Biochemist: The target is a sulfurtransferase TusA family protein from an unclassified Psychrobacter.

Target sequence: MSLSAHTAPTDAQPWLAKLPTEITETLTAPIETFIDGRNLACPMPLLKTKVGLRTVNMGNMLYLLATDPNSQTDIQAFCRQSNLPLYQYTTPNDTTEGFVYHFFILKSQ

Starting nanobody, numbered sequentially along the chain: DVQLVESGGGLVQPGGSLRLSCAASESISRYKYMAWYRQGPGEQRELVAVIYRTGKTEYADSVKGRFTISRDNAKNMVYLLMSNLRPEDTAVYYCNRDNKEPWGQGTQVTVSS

Predicted starting complex, target first:
Amino acid sequence: MSLSAHTAPTDAQPWLAKLPTEITETLTAPIETFIDGRNLACPMPLLKTKVGLRTVNMGNMLYLLATDPNSQTDIQAFCRQSNLPLYQYTTPNDTTEGFVYHFFILKSQ
Amino acid sequence: DVQLVESGGGLVQPGGSLRLSCAASESISRYKYMAWYRQGPGEQRELVAVIYRTGKTEYADSVKGRFTISRDNAKNMVYLLMSNLRPEDTAVYYCNRDNKEPWGQGTQVTVSS
Repeated sequence: MSLSAHTAPTDAQPWLAKLPTEITETLTAPIETFIDGRNLACPMPLLKTKVGLRTVNMGNMLYLLATDPNSQTDIQAFCRQSNLPLYQYTTPNDTTEGFVYHFFILKSQ
Repeated sequence: DVQLVESGGGLVQPGGSLRLSCAASESISRYKYMAWYRQGPGEQRELVAVIYRTGKTEYADSVKGRFTISRDNAKNMVYLLMSNLRPEDTAVYYCNRDNKEPWGQGTQVTVSS
């Protein structure tokens, strides 16, 4: 049973369902905000993440999708500099070829 | 239910090569994509390589230039040729289609001196 699927926004649930159970089991905090950043060029996914984190309660997660490979560097650097735990997973993009990058950011501060 | 069976793993020295195989119990020609994933000790499962129905391939940055994914639709096989292996490539490797369950047992690759 995955707590993240039960406690996540409705529009995030189809994307969570694509992840292996072992990944979703490691996401023990509720997902409060979901950002679909697919097809947005860097740095737009990062900017949306920064804005979205303002409304995430302490101890809960933000879930971001991105397709621009440069978003990996942006999100990783931001989370490292902000001391926020980051969980990543990558799936093939089944609509436009390429990858979909999944980011889960725990608001621990 | 489709069954995907991975094989070809083993113990290899750094710099070595291995070829992994994935046998499918049905035709693979209509899948959107076939992919290889891996999970290292204490790590999350990560995407390594994908081959789409069109034949286009994509690779994770960590393996680009060293690994090659290919397929043989007539034999319902997908392969991962791994070259210049490094200790950080140590993982259980899984094949998958269209990002759908079930996942198999995988095949262990261990790169160690």

Structural biologist: Every structure and outcome here is computed by a model, so the binding is predicted rather than measured.

Biochemist: The first change is p.Tyr33Ile, in the binder's CDR1. How does it fare?

Structural biologist: It is disfavored by the calculation, so the starting design stays. An aromatic ring gives way to a branched aliphatic side chain, but the model cannot place either binder reliably on the target, so contacts offer no explanation.

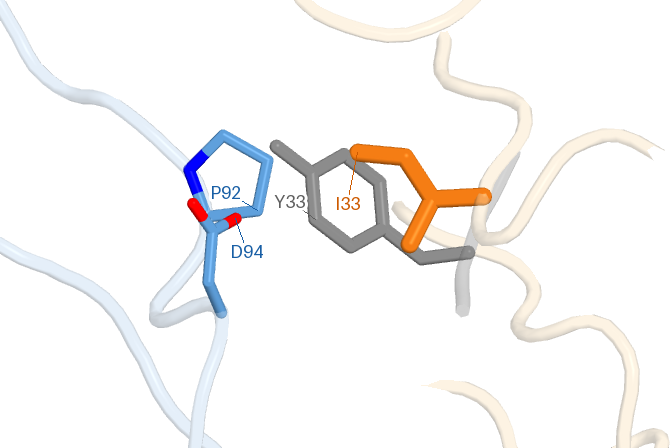
The p.Tyr33Ile change near target Pro92 and Asp94, with the old side chain gray, the new one orange and target residues blue. Here and below, any dashes link polar atoms that lie close in one sampled model; the discussion ignores those that don't recur across predictions.

Biochemist: What about the smaller branched residue, with p.Tyr33Val?

Structural biologist: This too is disfavored relative to the start. Valine offers less hydrophobic surface than isoleucine, and the binder's position remains uncertain.

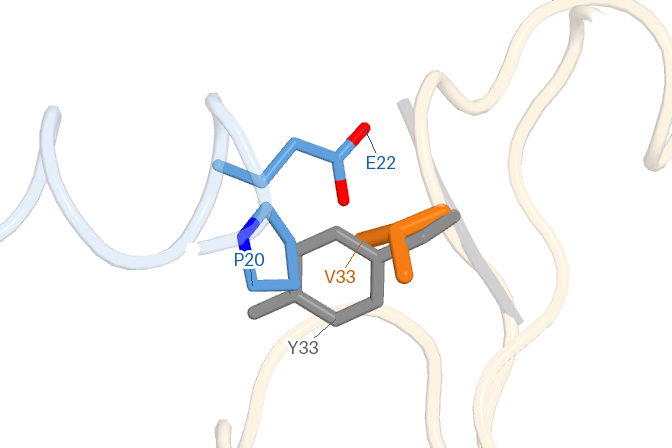
The p.Tyr33Val change with target Pro20 and Glu22, the old binder laid onto the new pose.

Biochemist: And p.Val50Leu, in CDR2?

Structural biologist: The calculation disfavors it, and Val50 stays. Leucine is one carbon larger and branches farther from the backbone, but without a trustworthy complex I cannot say which difference matters.

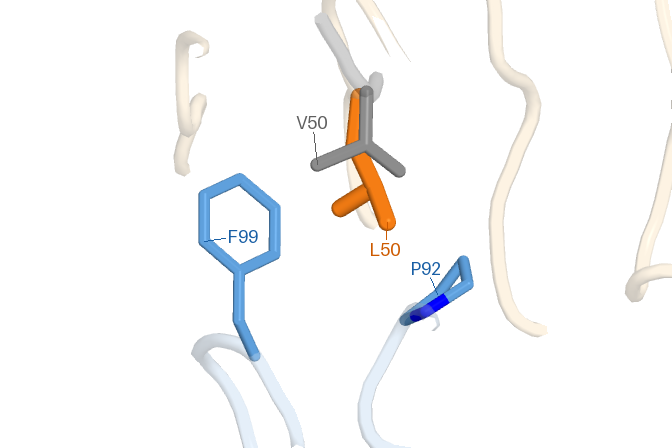
The p.Val50Leu change with target Pro92 and Phe99.

Biochemist: Also in CDR2, what does p.Tyr52His do?

Structural biologist: It leaves the prediction about the same, and the starting design is kept. Histidine supplies a smaller, more polar ring, and neither version settles into a dependable binding mode.

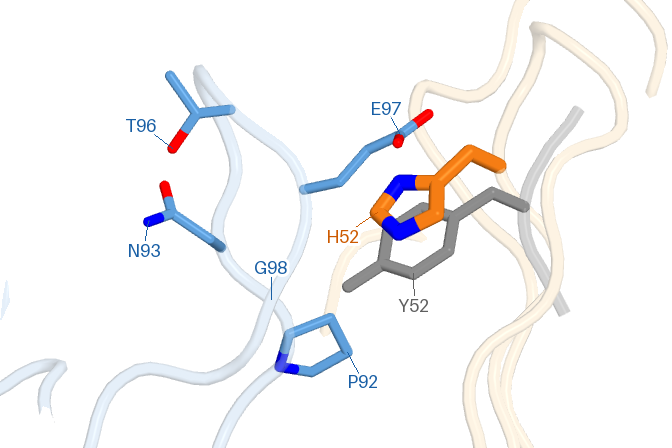
The p.Tyr52His change with target Pro92, Asn93, Thr96, Glu97 and Gly98.

Biochemist: Back at binder position 33, how does p.Tyr33Phe compare with the start?

Structural biologist: It is favored by the calculation and becomes the best design so far. The binder now takes a credible position, with Phe33 resting against target Pro92 and Asp94. Only a hydroxyl has been removed. Aromatic rings sit well against proline, and perhaps the hydroxyl is awkward to accommodate here, though there is no reliable tyrosine complex for comparison.

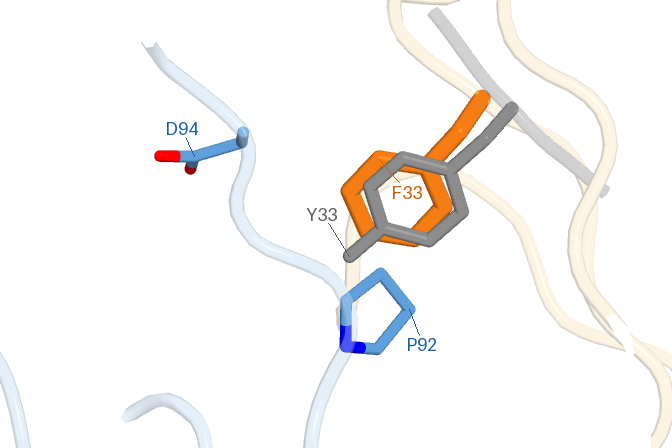
The p.Tyr33Phe change with target Pro92 and Asp94.

Biochemist: Building on that design, what happens with p.Phe33Gln?

Structural biologist: The calculation strongly disfavors it. Where the ring lay against target Pro92 and Asp94, there is now a flexible polar side chain, and the whole binder's placement becomes uncertain again. The ring may be helping to hold this arrangement together, so Phe33 stays.

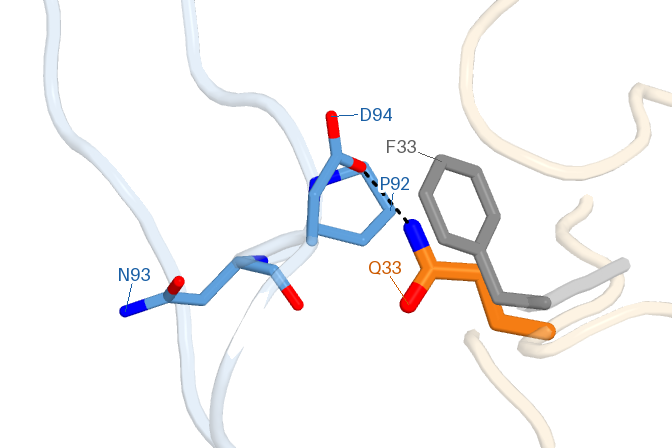
The p.Phe33Gln change with target Pro92, Asn93 and Asp94.

Biochemist: In the binder's CDR3, what comes of p.Asn99Ser?

Structural biologist: This change is favored and is carried forward with Phe33. Asn99 touches target Lys18 and Thr91, whereas the shorter serine touches only Lys18. The binder's framework Tyr37 also loses its contact with target Tyr89. A smaller polar group might fit more easily, but the lost contacts do not themselves explain the gain.

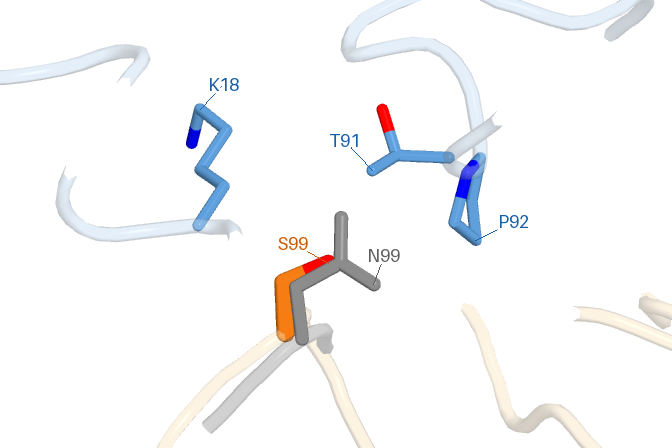
The p.Asn99Ser change with target Lys18, Thr91 and Pro92.

Biochemist: Two residues along, how does p.Glu101Thr do?

Structural biologist: It comes out disfavored against the best design so far. Binder Glu101 hydrogen-bonds to Thr21 in a target helix, while threonine makes no lasting contact, probably because it is too short. A salt bridge appears between binder Lys56 and target Glu97, but apparently does not compensate. Glu101 is retained.

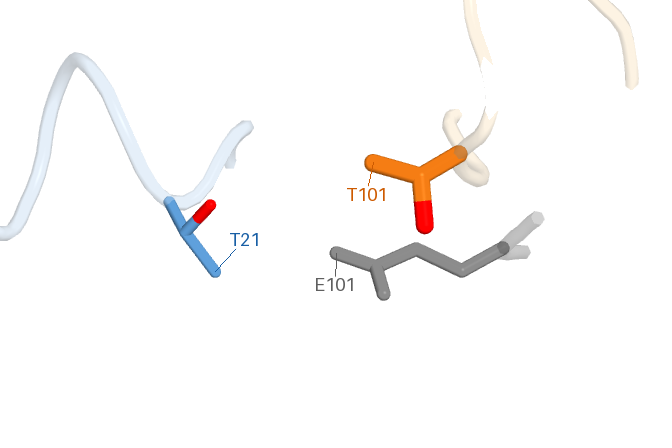
The p.Glu101Thr change with target Thr21.

Biochemist: Suppose the binder takes p.Phe33Met, which keeps that position hydrophobic?

Structural biologist: That is heavily disfavored by the calculation. Phe33 lies against target Pro92, but with methionine the model no longer finds a convincing complex. Hydrophobicity alone seems insufficient in this design, and a flexible chain may be a poor substitute for the flat ring.

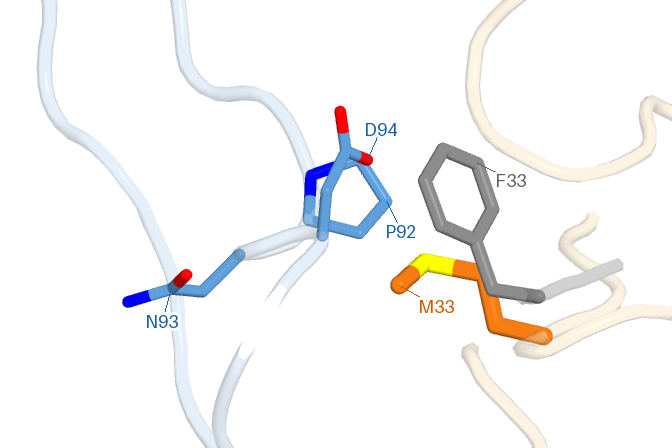
The p.Phe33Met change with target Pro92, Asn93 and Asp94.

Biochemist: What about p.Thr54His, in CDR2?

Structural biologist: The calculation disfavors it, so Thr54 remains. Threonine touches target Thr96, whereas histidine finds no stable partner, and binder Tyr52 stops nestling against target Asn93. The bulkier ring may disturb how the two loops meet. Binder Lys56 again gains a salt bridge to target Glu97, and again the design does not benefit overall.

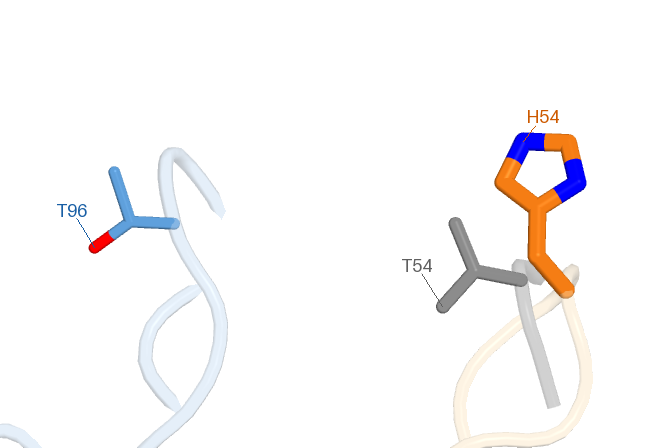
The p.Thr54His change with target Thr96.

Biochemist: Next is a charge reversal in CDR2, p.Glu58Lys. What is the result?

Structural biologist: It is favored, and Lys58 joins Phe33 and Ser99 in the best design so far. Glu58 sits against target Glu97, Gly98 and Phe99 and hydrogen-bonds to the Gly98 backbone. Lysine keeps only the contacts with Gly98 and Phe99, while binder Thr54 comes to touch Glu97. Lys58 forms no salt bridge, so the likely benefit is relief of repulsion beside an acidic target loop.

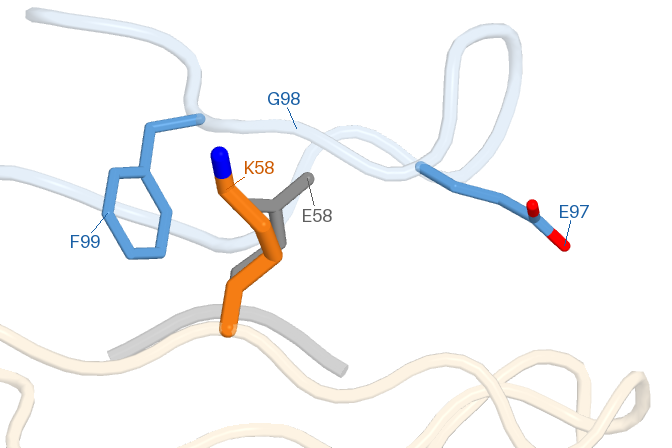
The p.Glu58Lys change with target Glu97, Gly98 and Phe99.

Biochemist: On that background, how does p.Tyr52Trp fare?

Structural biologist: The calculation favors it, and Trp52 is carried forward. Binder Tyr52 contacts target Pro92, Asn93 and Glu97 and hydrogen-bonds to the backbones of Asn93 and Gly98. Tryptophan keeps the bond to Asn93 and lies against Glu97 and Gly98. It gives up some contacts, but its broad ring system may cover this loop better while still donating a hydrogen bond.

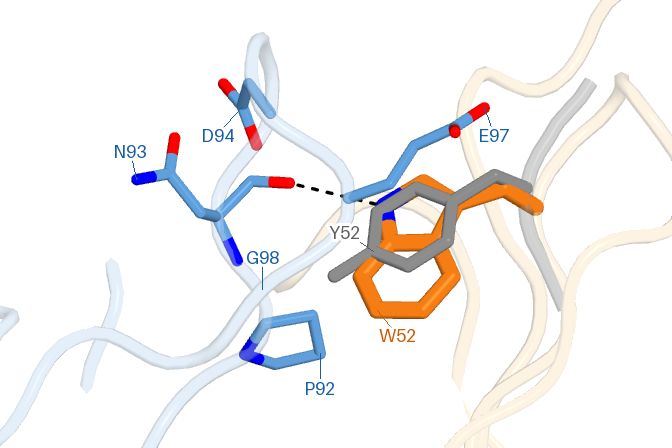
The p.Tyr52Trp change with target Pro92, Asn93, Asp94, Glu97 and Gly98.

Biochemist: What if the binder loses a methyl group, with p.Thr54Ser?

Structural biologist: The prediction hardly moves, and Thr54 is kept. In this design threonine both hydrogen-bonds to target Glu97 and rests against it, and serine preserves just the hydrogen bond. That suggests the methyl is dispensable and a small hydroxyl-bearing residue is enough.

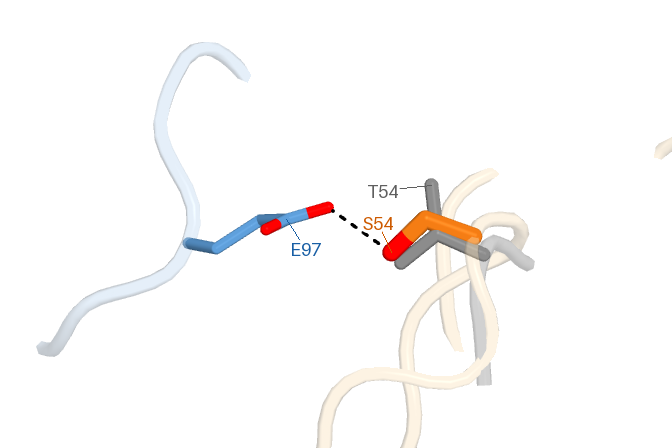
The p.Thr54Ser change with target Glu97.

Biochemist: And p.Lys56Asn, nearby in CDR2?

Structural biologist: It is neither favored nor disfavored, so Lys56 stays. Lysine leans on target Glu97, and asparagine does the same while adding a hydrogen bond. That bond may simply replace one to water, for little net gain.

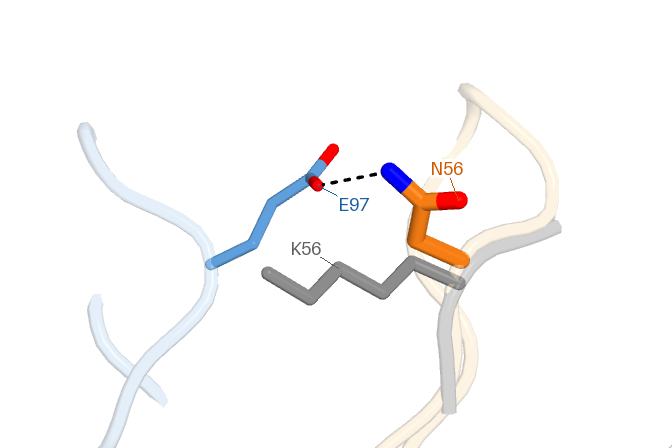
The p.Lys56Asn change with target Glu97.

Biochemist: How about trimming the same side chain with p.Lys56Ala?

Structural biologist: The calculation is indifferent to this too. Even alanine touches target Glu97, so neither lysine's length nor its charge appears necessary. The best design so far is unchanged.

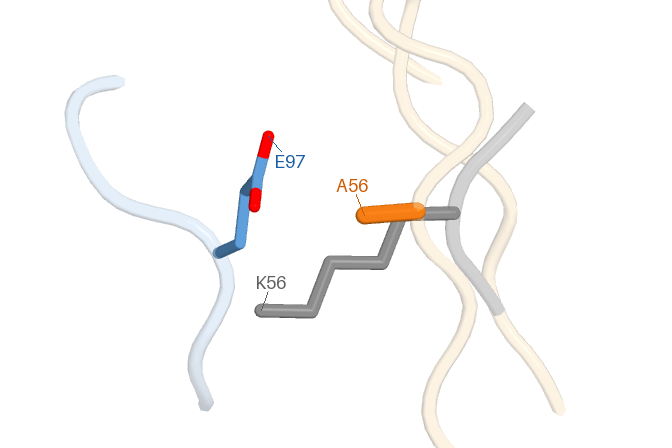
The p.Lys56Ala change with target Glu97.

Biochemist: With Trp52 and Lys58 now in the binder, what does p.Phe33Leu do?

Structural biologist: It comes out about level, and Phe33 stays. Leucine covers target Pro92 and Asp94 as the ring does, although the contact between binder Tyr37 and target Tyr89, present again in the best design so far, is lost. An aromatic residue is evidently not required on this background.

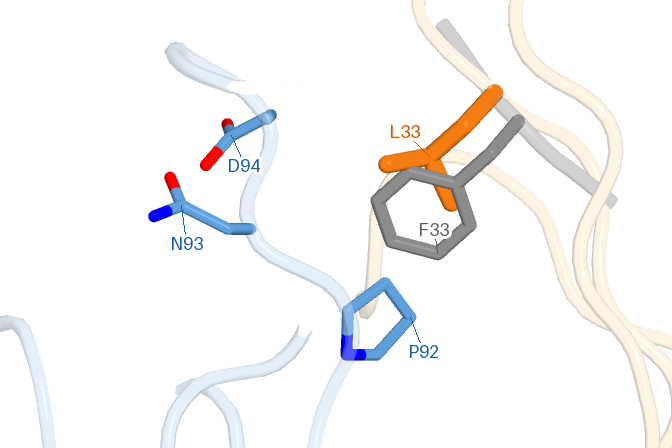
The p.Phe33Leu change with target Pro92, Asn93 and Asp94.

Biochemist: And a small polar residue there, p.Phe33Ser?

Structural biologist: That also makes no real difference, so it is not adopted. Serine trades the ring's contacts with target Pro92 and Asp94 for a hydrogen bond to Asp94. Binder Trp52 now touches and hydrogen-bonds to Asp94, and binder Lys56 bonds to the Glu97 backbone, while binder Lys32 loses its salt bridge to Asp94. These shifts may balance out. The improved CDR2 may also make position 33 more forgiving, but glutamine and methionine appear only in earlier designs, so I cannot separate side chain from background.

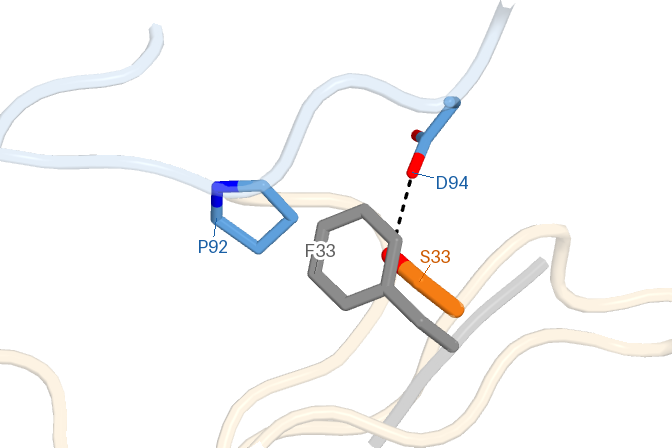
The p.Phe33Ser change with target Pro92 and Asp94.

Biochemist: What follows from p.Trp52Asn in the binder?

Structural biologist: It is sharply disfavored by the calculation. Trp52 bonds to the backbone of target Asn93 and covers Glu97 and Gly98, but with asparagine the binder has no dependable placement. An amide can donate a hydrogen bond too, so the missing ingredient is probably the ring's surface and reach. Trp52 stays.

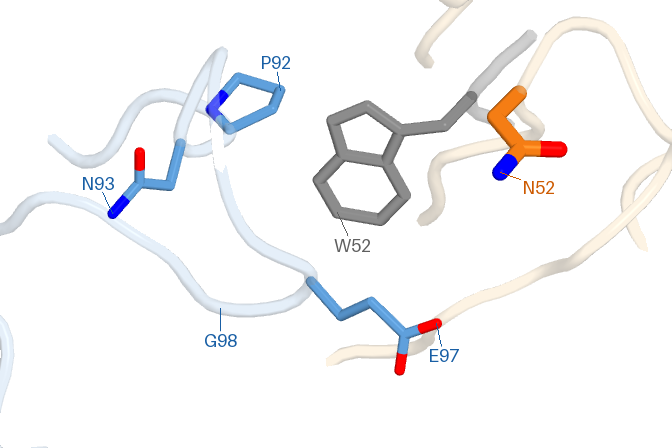
The p.Trp52Asn change with target Pro92, Asn93, Glu97 and Gly98.

Biochemist: How does the binder fare with p.Lys56Arg?

Structural biologist: The outcome is essentially unchanged, and Lys56 is retained. Arginine keeps the contact with target Glu97 and adds a salt bridge. Since lysine, asparagine, alanine and arginine all fare alike, this position seems to contribute little through its side chain.

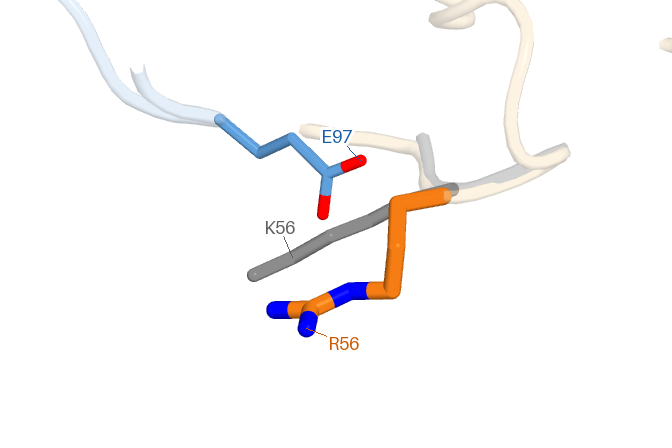
The p.Lys56Arg change with target Glu97.

Biochemist: Which design is best overall?

Structural biologist: The one combining p.Tyr33Phe, p.Asn99Ser, p.Glu58Lys and p.Tyr52Trp. The calculation favors it by a wide margin over the start, though its predicted interface is only moderately confident.

Final sequence: DVQLVESGGGLVQPGGSLRLSCAASESISRYKFMAWYRQGPGEQRELVAVIWRTGKTKYADSVKGRFTISRDNAKNMVYLLMSNLRPEDTAVYYCNRDSKEPWGQGTQVTVSS

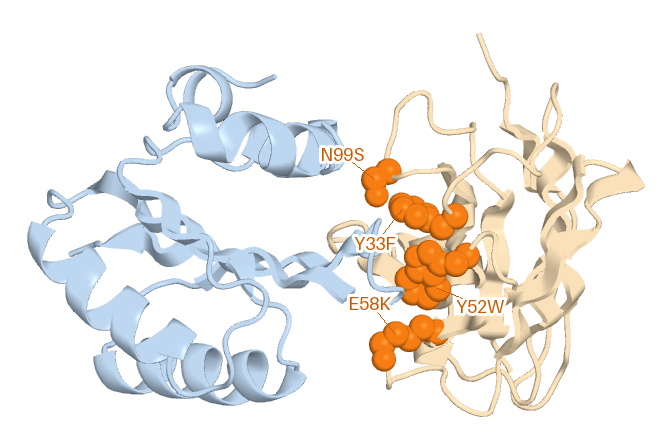
The whole final complex, with the target pale blue, the binder pale orange and side chains that differ from the start as orange spheres.

Biochemist: So what does this target want from a binder?

Structural biologist: The predictions favor close coverage of target Pro92 through Phe99, a stretch that includes the acidic Asp94 and Glu97. On the binder, that means a large aromatic hydrogen-bond donor at position 52, preferably tryptophan, and lysine rather than glutamate at 58. Position 54 suits threonine or serine, while 56 is permissive. Phenylalanine at 33 and valine at 50 lie against target Pro92, with leucine or serine tolerated at 33 once Trp52 and Lys58 are present. In CDR3, the predictions favor serine at 99 beside target Lys18, and glutamate at 101 to reach target Thr21.

Other modelled contacts involve binder positions that are never varied, so their importance is untested. Lys32 pairs with target Asp94, and framework Arg45 with target Glu22. Also in the framework, Leu47 lies across target Thr90, Thr91, Pro92 and Phe99, Tyr37 meets target Tyr89, Gln44 meets target Ile23 and the Gln88 backbone, and Trp103 rests on target Pro20.

The predictions argue most strongly against asparagine at binder position 52 and, in the earlier designs, glutamine or methionine at 33. They also disfavor histidine at 54, threonine at 101 and, on the starting background, isoleucine or valine at 33 and leucine at 50. Adding a hydrogen bond or salt bridge from binder position 56 to target Glu97 brings no predicted gain by itself.